# Mutating a minibinder against a Rhodobacterales DUF6455 protein

The binder covered a mostly helical surface of a DUF6455 domain-containing protein from Rhodobacterales, where charged and hydrophobic side chains lay beside short loops.

Target sequence: MIGYVEAPRAWSLTRGMARVAGVNLPDAVLEGWLTRAELAEMVDRCQTCTASDACTGWLSHSGRSTVLPAFCRNKTEIEALAS

Starting 63-residue minibinder: RKKKGIKYSPAVRKALEMAVEIEKIIDEIFPYAYGDPELQEILERLANETYKLIMRYPPDDEQ

All structures and binding effects here were predicted computationally, not measured at the bench. Each variant was built on the current lead, initially the starting design. Residues belong to the binder unless labelled as the target's.

## Glu23Asn/Arg45Lys

Glu23Asn/Arg45Lys ranked level with the start and was not kept. In helix 1, Asn23 replaced a salt bridge to target Arg15 with a hydrogen bond, still touching target Asn24 and Pro26. Position 45 made no lasting contact either way. The charge at 23 appeared dispensable.

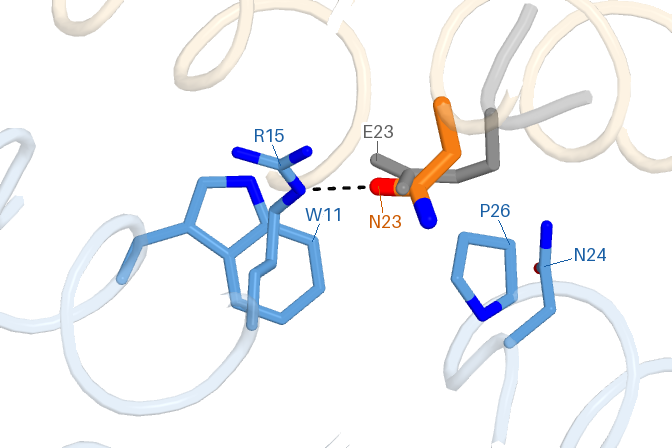
Glu23Asn, old side chain gray and new orange, with target Arg15, Asn24 and Pro26 in blue. Throughout, dashed lines are the polar contacts of just the one model drawn; the text follows the consensus of the predictions, so the two can differ.

## Asn48Phe

Asn48Phe left predicted affinity essentially unchanged and was set aside. In helix 2, asparagine had only grazed target Ala7, Pro8 and Trp11. The ring rested against these plus target Tyr4 and Glu6, but covering more surface brought no evident benefit.

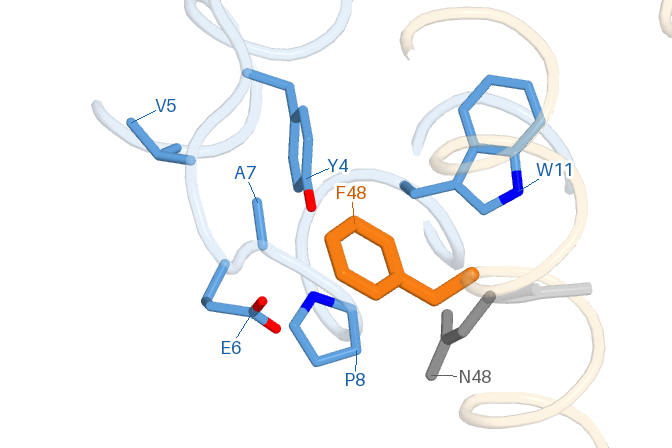
Asn48Phe with target Tyr4, Glu6, Ala7, Pro8 and Trp11.

## Ile54Asp

Predicted affinity decreased sharply with Ile54Asp. This helix 2 position kept its backbone hydrogen bond to target Arg36, but the binder shifted and Tyr51 left target Val43. A carboxylate is costly to shield from water, so the position probably needed a hydrophobic residue.

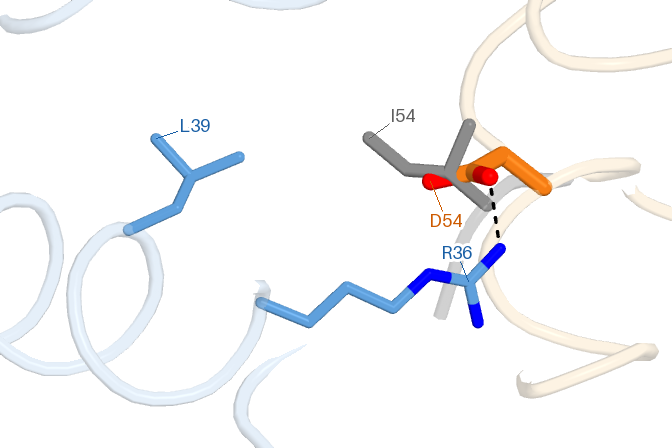
Ile54Asp with target Arg36 and Leu39.

## Ala19Ile

Ala19Ile ranked lower. In helix 1, alanine had nestled against target Pro26, which isoleucine merely brushed, and Tyr8 lost its hydrogen bond to the backbone of target Val29. The branched side chain may have been too bulky.

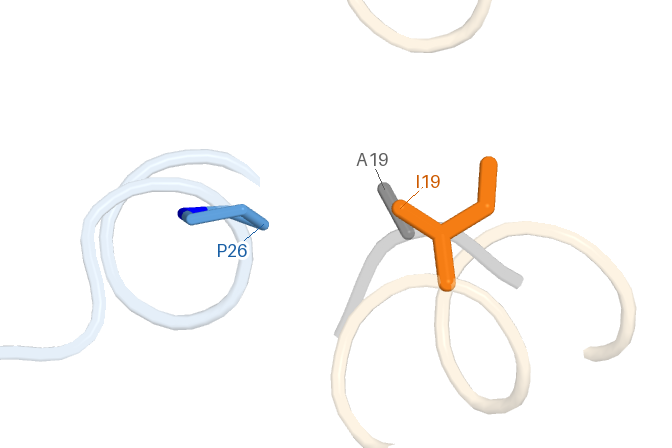
Ala19Ile beside target Pro26.

## Glu23Asn/Phe30Glu/Glu44Asp

Glu23Asn/Phe30Glu/Glu44Asp ranked higher and became the current lead. Asn23 again hydrogen-bonded to target Arg15, while position 30, further along helix 1, traded packing against target Arg19 for a salt bridge to target Arg15. In helix 2, Glu44 had hardly reached target Ser12; Asp44 hydrogen-bonded to it and paired with target Arg9. Tyr34 also gained a hydrogen bond to target Arg19.

Matching acids to arginines plausibly helped, though no mutation was tested alone.

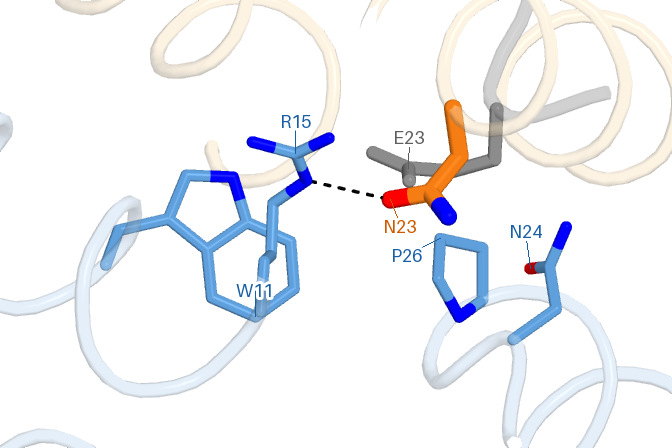
Glu23Asn with target Trp11, Arg15, Asn24 and Pro26.

## Lys2Leu/Lys3Ser/Met55Glu

Lys2Leu/Lys3Ser/Met55Glu ranked far below the current lead. In the N-terminal loop, position 2 stayed peripheral and position 3 lost a salt bridge to target Glu38. Met55, in helix 2, had lain among target Ile2, Tyr4, Arg36, Leu39 and Ala40; glutamate reached only target Met1, and the binder moved. Charge probably suited that largely nonpolar patch poorly, although the loop mutations may have contributed.

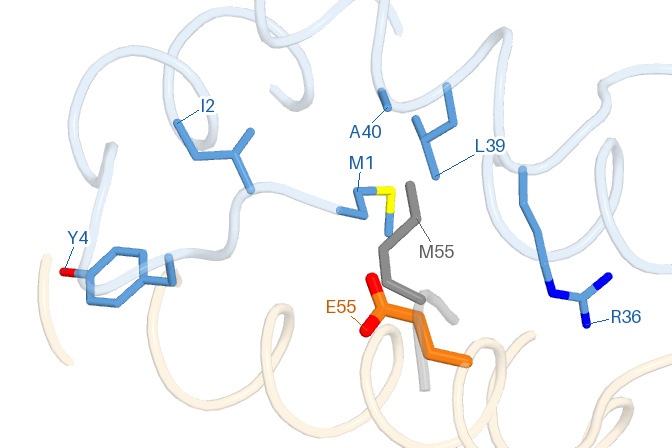
Met55Glu with target Met1, Tyr4, Arg36, Leu39 and Ala40.

## Ala19Gly/Tyr34Gln

With Ala19Gly/Tyr34Gln, predicted affinity decreased. Glycine, which tends to destabilize helices, lost contact with target Pro26. In the loop between the helices, Tyr34 had hydrogen-bonded to target Arg19 and leaned on target Leu59 and Ser60, whereas glutamine only skimmed the serine. Either loss could have mattered.

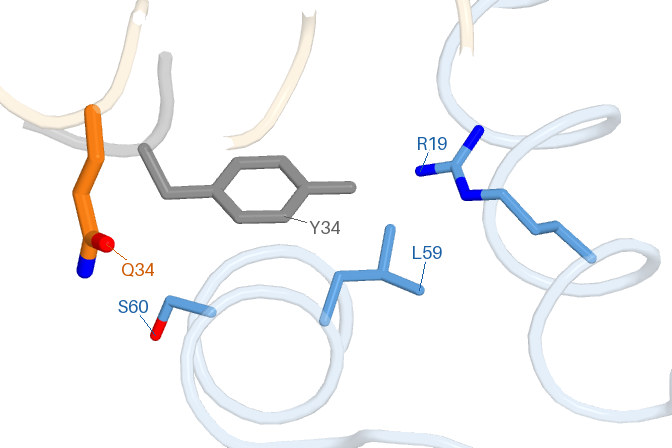
Tyr34Gln with target Arg19, Leu59 and Ser60.

## Lys2His/Asn23Ser

Lys2His/Asn23Ser ranked much lower. Position 2 remained marginal, while Ser23 hydrogen-bonded to target Asn24 instead of target Arg15. The binder shifted, and Ile26 also left that arginine. Serine may have been too short to reach it, though its effect was not isolated.

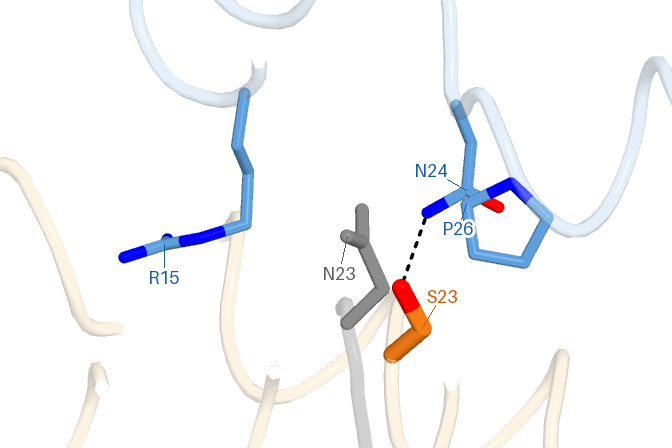
Asn23Ser with target Arg15, Asn24 and Pro26.

## Ala19Ile/Asn48Ser

Ala19Ile/Asn48Ser decreased predicted affinity. Position 19 lost hold of target Pro26, and Ser48 stayed against target Pro8 without asparagine's hydrogen bond to target Glu6. Since Ala19Ile had already ranked lower alone, serine was not necessarily responsible.

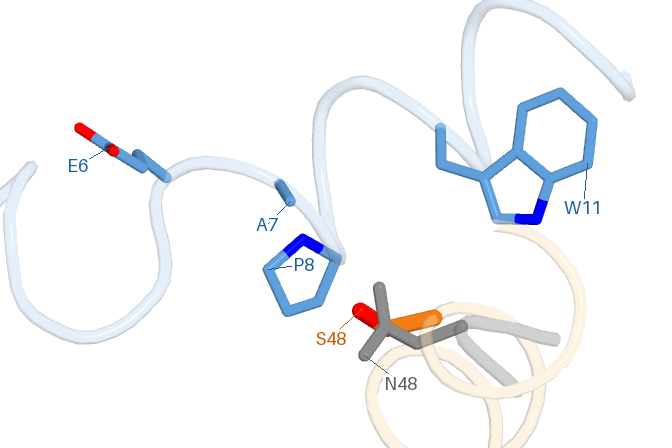
Asn48Ser with target Glu6, Ala7, Pro8 and Trp11.

## Arg13Ile/Met55Lys

The Arg13Ile/Met55Lys variant ranked lower. In helix 1, Ile13 retained little of arginine's contact with target Leu30. Lys55 gave up methionine's broad packing and only grazed target Ala40. Both charges had now fared poorly at 55, albeit alongside other mutations, suggesting a nonpolar preference.

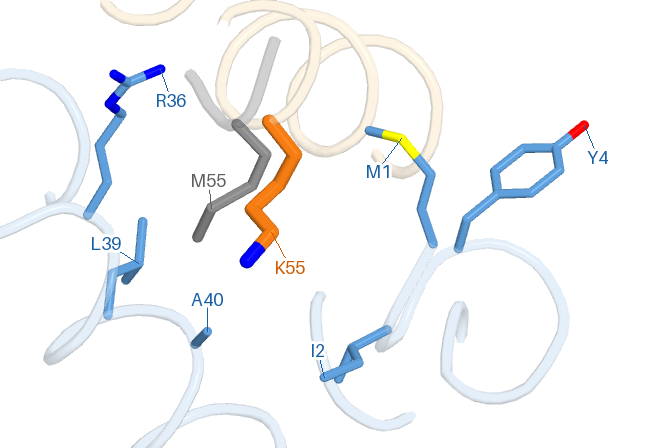
Met55Lys with target Tyr4, Arg36, Leu39 and Ala40.

## Lys4His

Predicted affinity increased with Lys4His, which joined the current lead. Lysine had scarcely met target Gly32; His4 formed a backbone-to-backbone hydrogen bond with it and rested on target Thr35. Pro58 also gained contact with target Arg36. Since the new bond used main-chain atoms, histidine may have helped by positioning the loop.

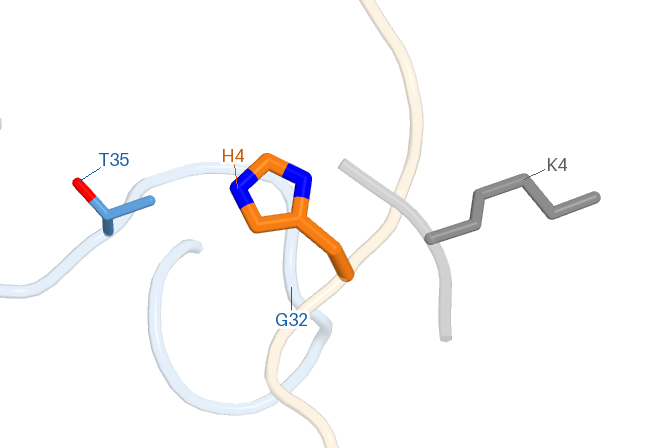
Lys4His with target Gly32 and Thr35.

## Leu16Phe/Glu30Lys

Leu16Phe/Glu30Lys ranked far lower. In helix 1, Phe16 kept leucine's contact with target Leu30 and added target Val29 and Arg36. Lys30, however, put a positive charge beside target Arg15 where a salt bridge had been. Repulsion was the likelier cause, though the larger ring could not be cleared.

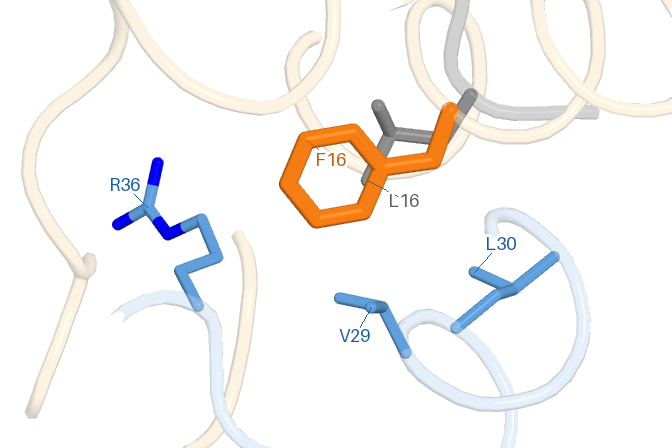
Leu16Phe with target Val29, Leu30 and Arg36.

## Tyr34Leu/Pro58Asn

Predicted affinity fell with Tyr34Leu/Pro58Asn. Leucine still touched target Ser60 but lost target Leu59 and the hydrogen bond to target Arg19. In the C-terminal loop, Asn58 made only glancing contact with target Arg36, where proline had packed. Tyrosine's reach and hydroxyl seemed useful, though it was never replaced alone.

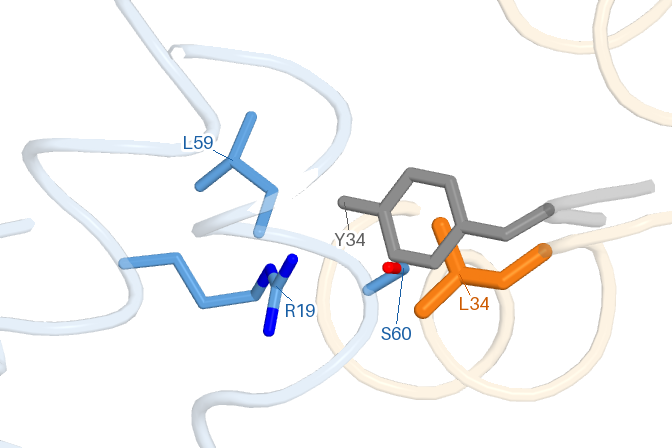
Tyr34Leu with target Arg19, Leu59 and Ser60.

## Gly5Asn/Asn48His

Gly5Asn/Asn48His brought a large decrease in predicted affinity. Loop position 5 lost its faint contact with target Val29 and Gly32. His48 packed more widely and exchanged a hydrogen bond to target Glu6 for one to the backbone of target Ala7. These contacts did not explain so large a drop.

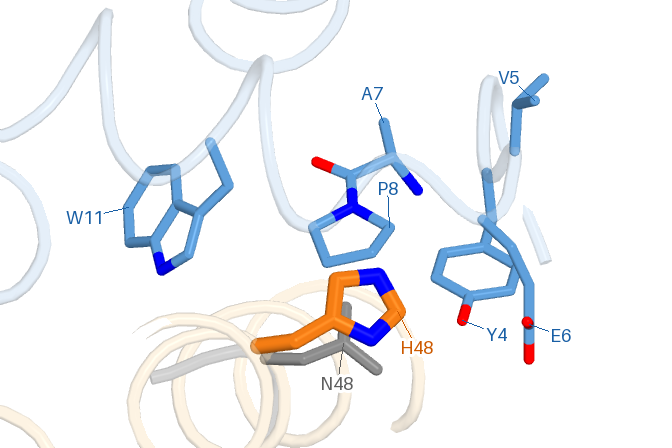
Asn48His with target Tyr4, Glu6, Ala7 and Pro8.

## Gly5Asn/Asn23His

Gly5Asn/Asn23His also ranked far lower. Asn5 again found no stable partner, His23 touched target Arg15 without asparagine's hydrogen bond, and Val20 lost its backbone hydrogen bond to target Asn24. The shared Gly5Asn suggested that the loop needed glycine's backbone freedom, but either histidine could also have hurt.

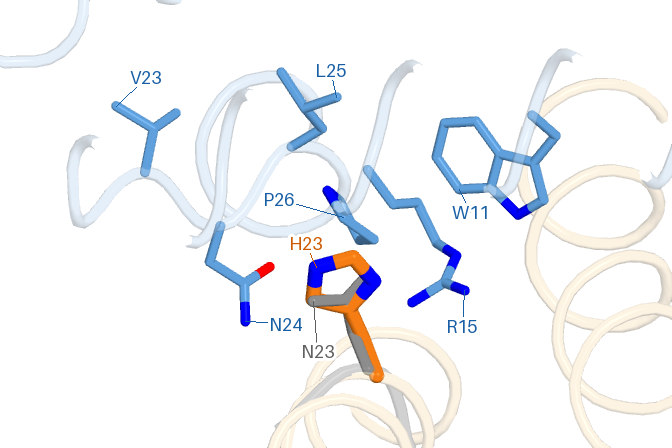
Asn23His with target Arg15, Asn24 and Pro26.

## Ile6Pro/Asp61Asn

Ile6Pro/Asp61Asn ranked higher and became the current lead. Pro6 settled against target Gly32, which isoleucine had only brushed, while position 61 in the tail stayed disengaged. His4 gained packing against that glycine, and Arg56 formed a salt bridge with target Glu6. Proline may have stiffened the loop favorably, although the mutations were not separated.

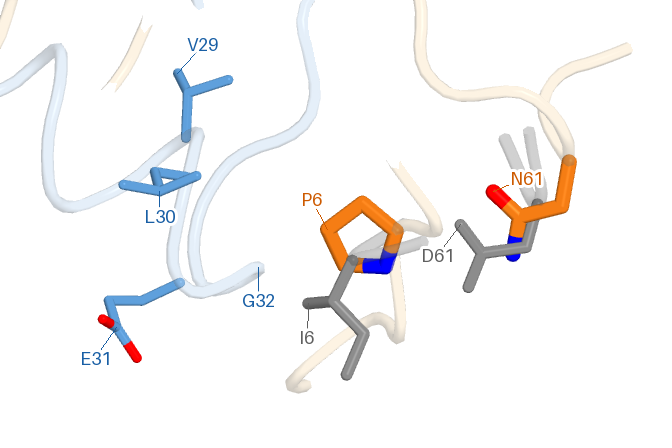
Ile6Pro/Asp61Asn with target Val29, Leu30, Glu31 and Gly32.

## Tyr8Phe/Asp27Lys/Glu30Lys

Predicted affinity decreased steeply with Tyr8Phe/Asp27Lys/Glu30Lys. Loop residue Phe8 preserved contact with target Leu30, but both helix 1 acids lost their salt bridges to target Arg15. Lys27 disengaged and Lys30 sat close to that arginine, again pointing to repulsion.

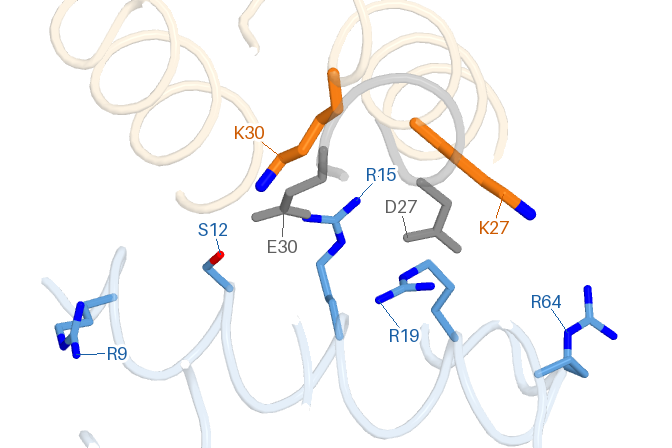
Asp27Lys/Glu30Lys with target Arg9, Ser12, Arg15 and Arg19.

## What this target wants from a binder

The best design carried Lys4His/Ile6Pro/Glu23Asn/Phe30Glu/Glu44Asp/Asp61Asn and ranked far higher than the start, with a confidently predicted interface.

Final sequence: RKKHGPKYSPAVRKALEMAVEINKIIDEIEPYAYGDPELQEILDRLANETYKLIMRYPPDNEQ

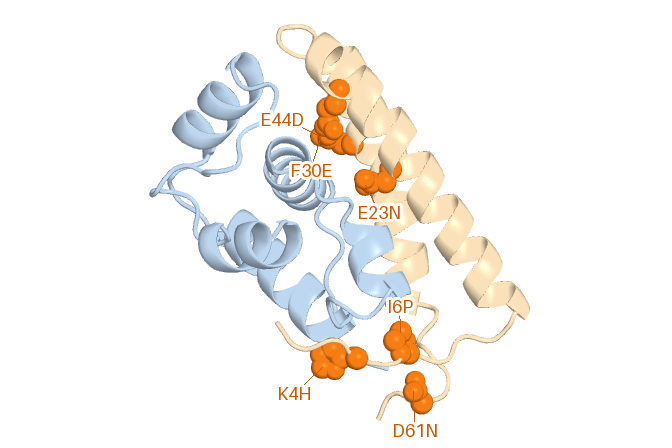
The final complex, target pale blue and binder pale orange, with mutated side chains as orange spheres.

The predictions favored acids facing the target's arginines: Asp27 and Glu30 at target Arg15, supported by a hydrogen bond from Asn23, and Asp44 at target Arg9. They also favored hydrophobic Ile54 and Met55, which joined Tyr51 around target Leu39, a small alanine at 19, and a tyrosine at 34 reaching target Arg19. Near target Gly32, the preferred loop ran His4, Gly5, Pro6.

The changes to avoid, by the same predictions, were positive charge near target Arg15, aspartate at 54, either charge at 55, isoleucine at 19, and probably serine or histidine at 23 and asparagine at 5. Of these preferences, only those at 4, 19 and 54 rested on single mutations; the rest were inferred from combinations.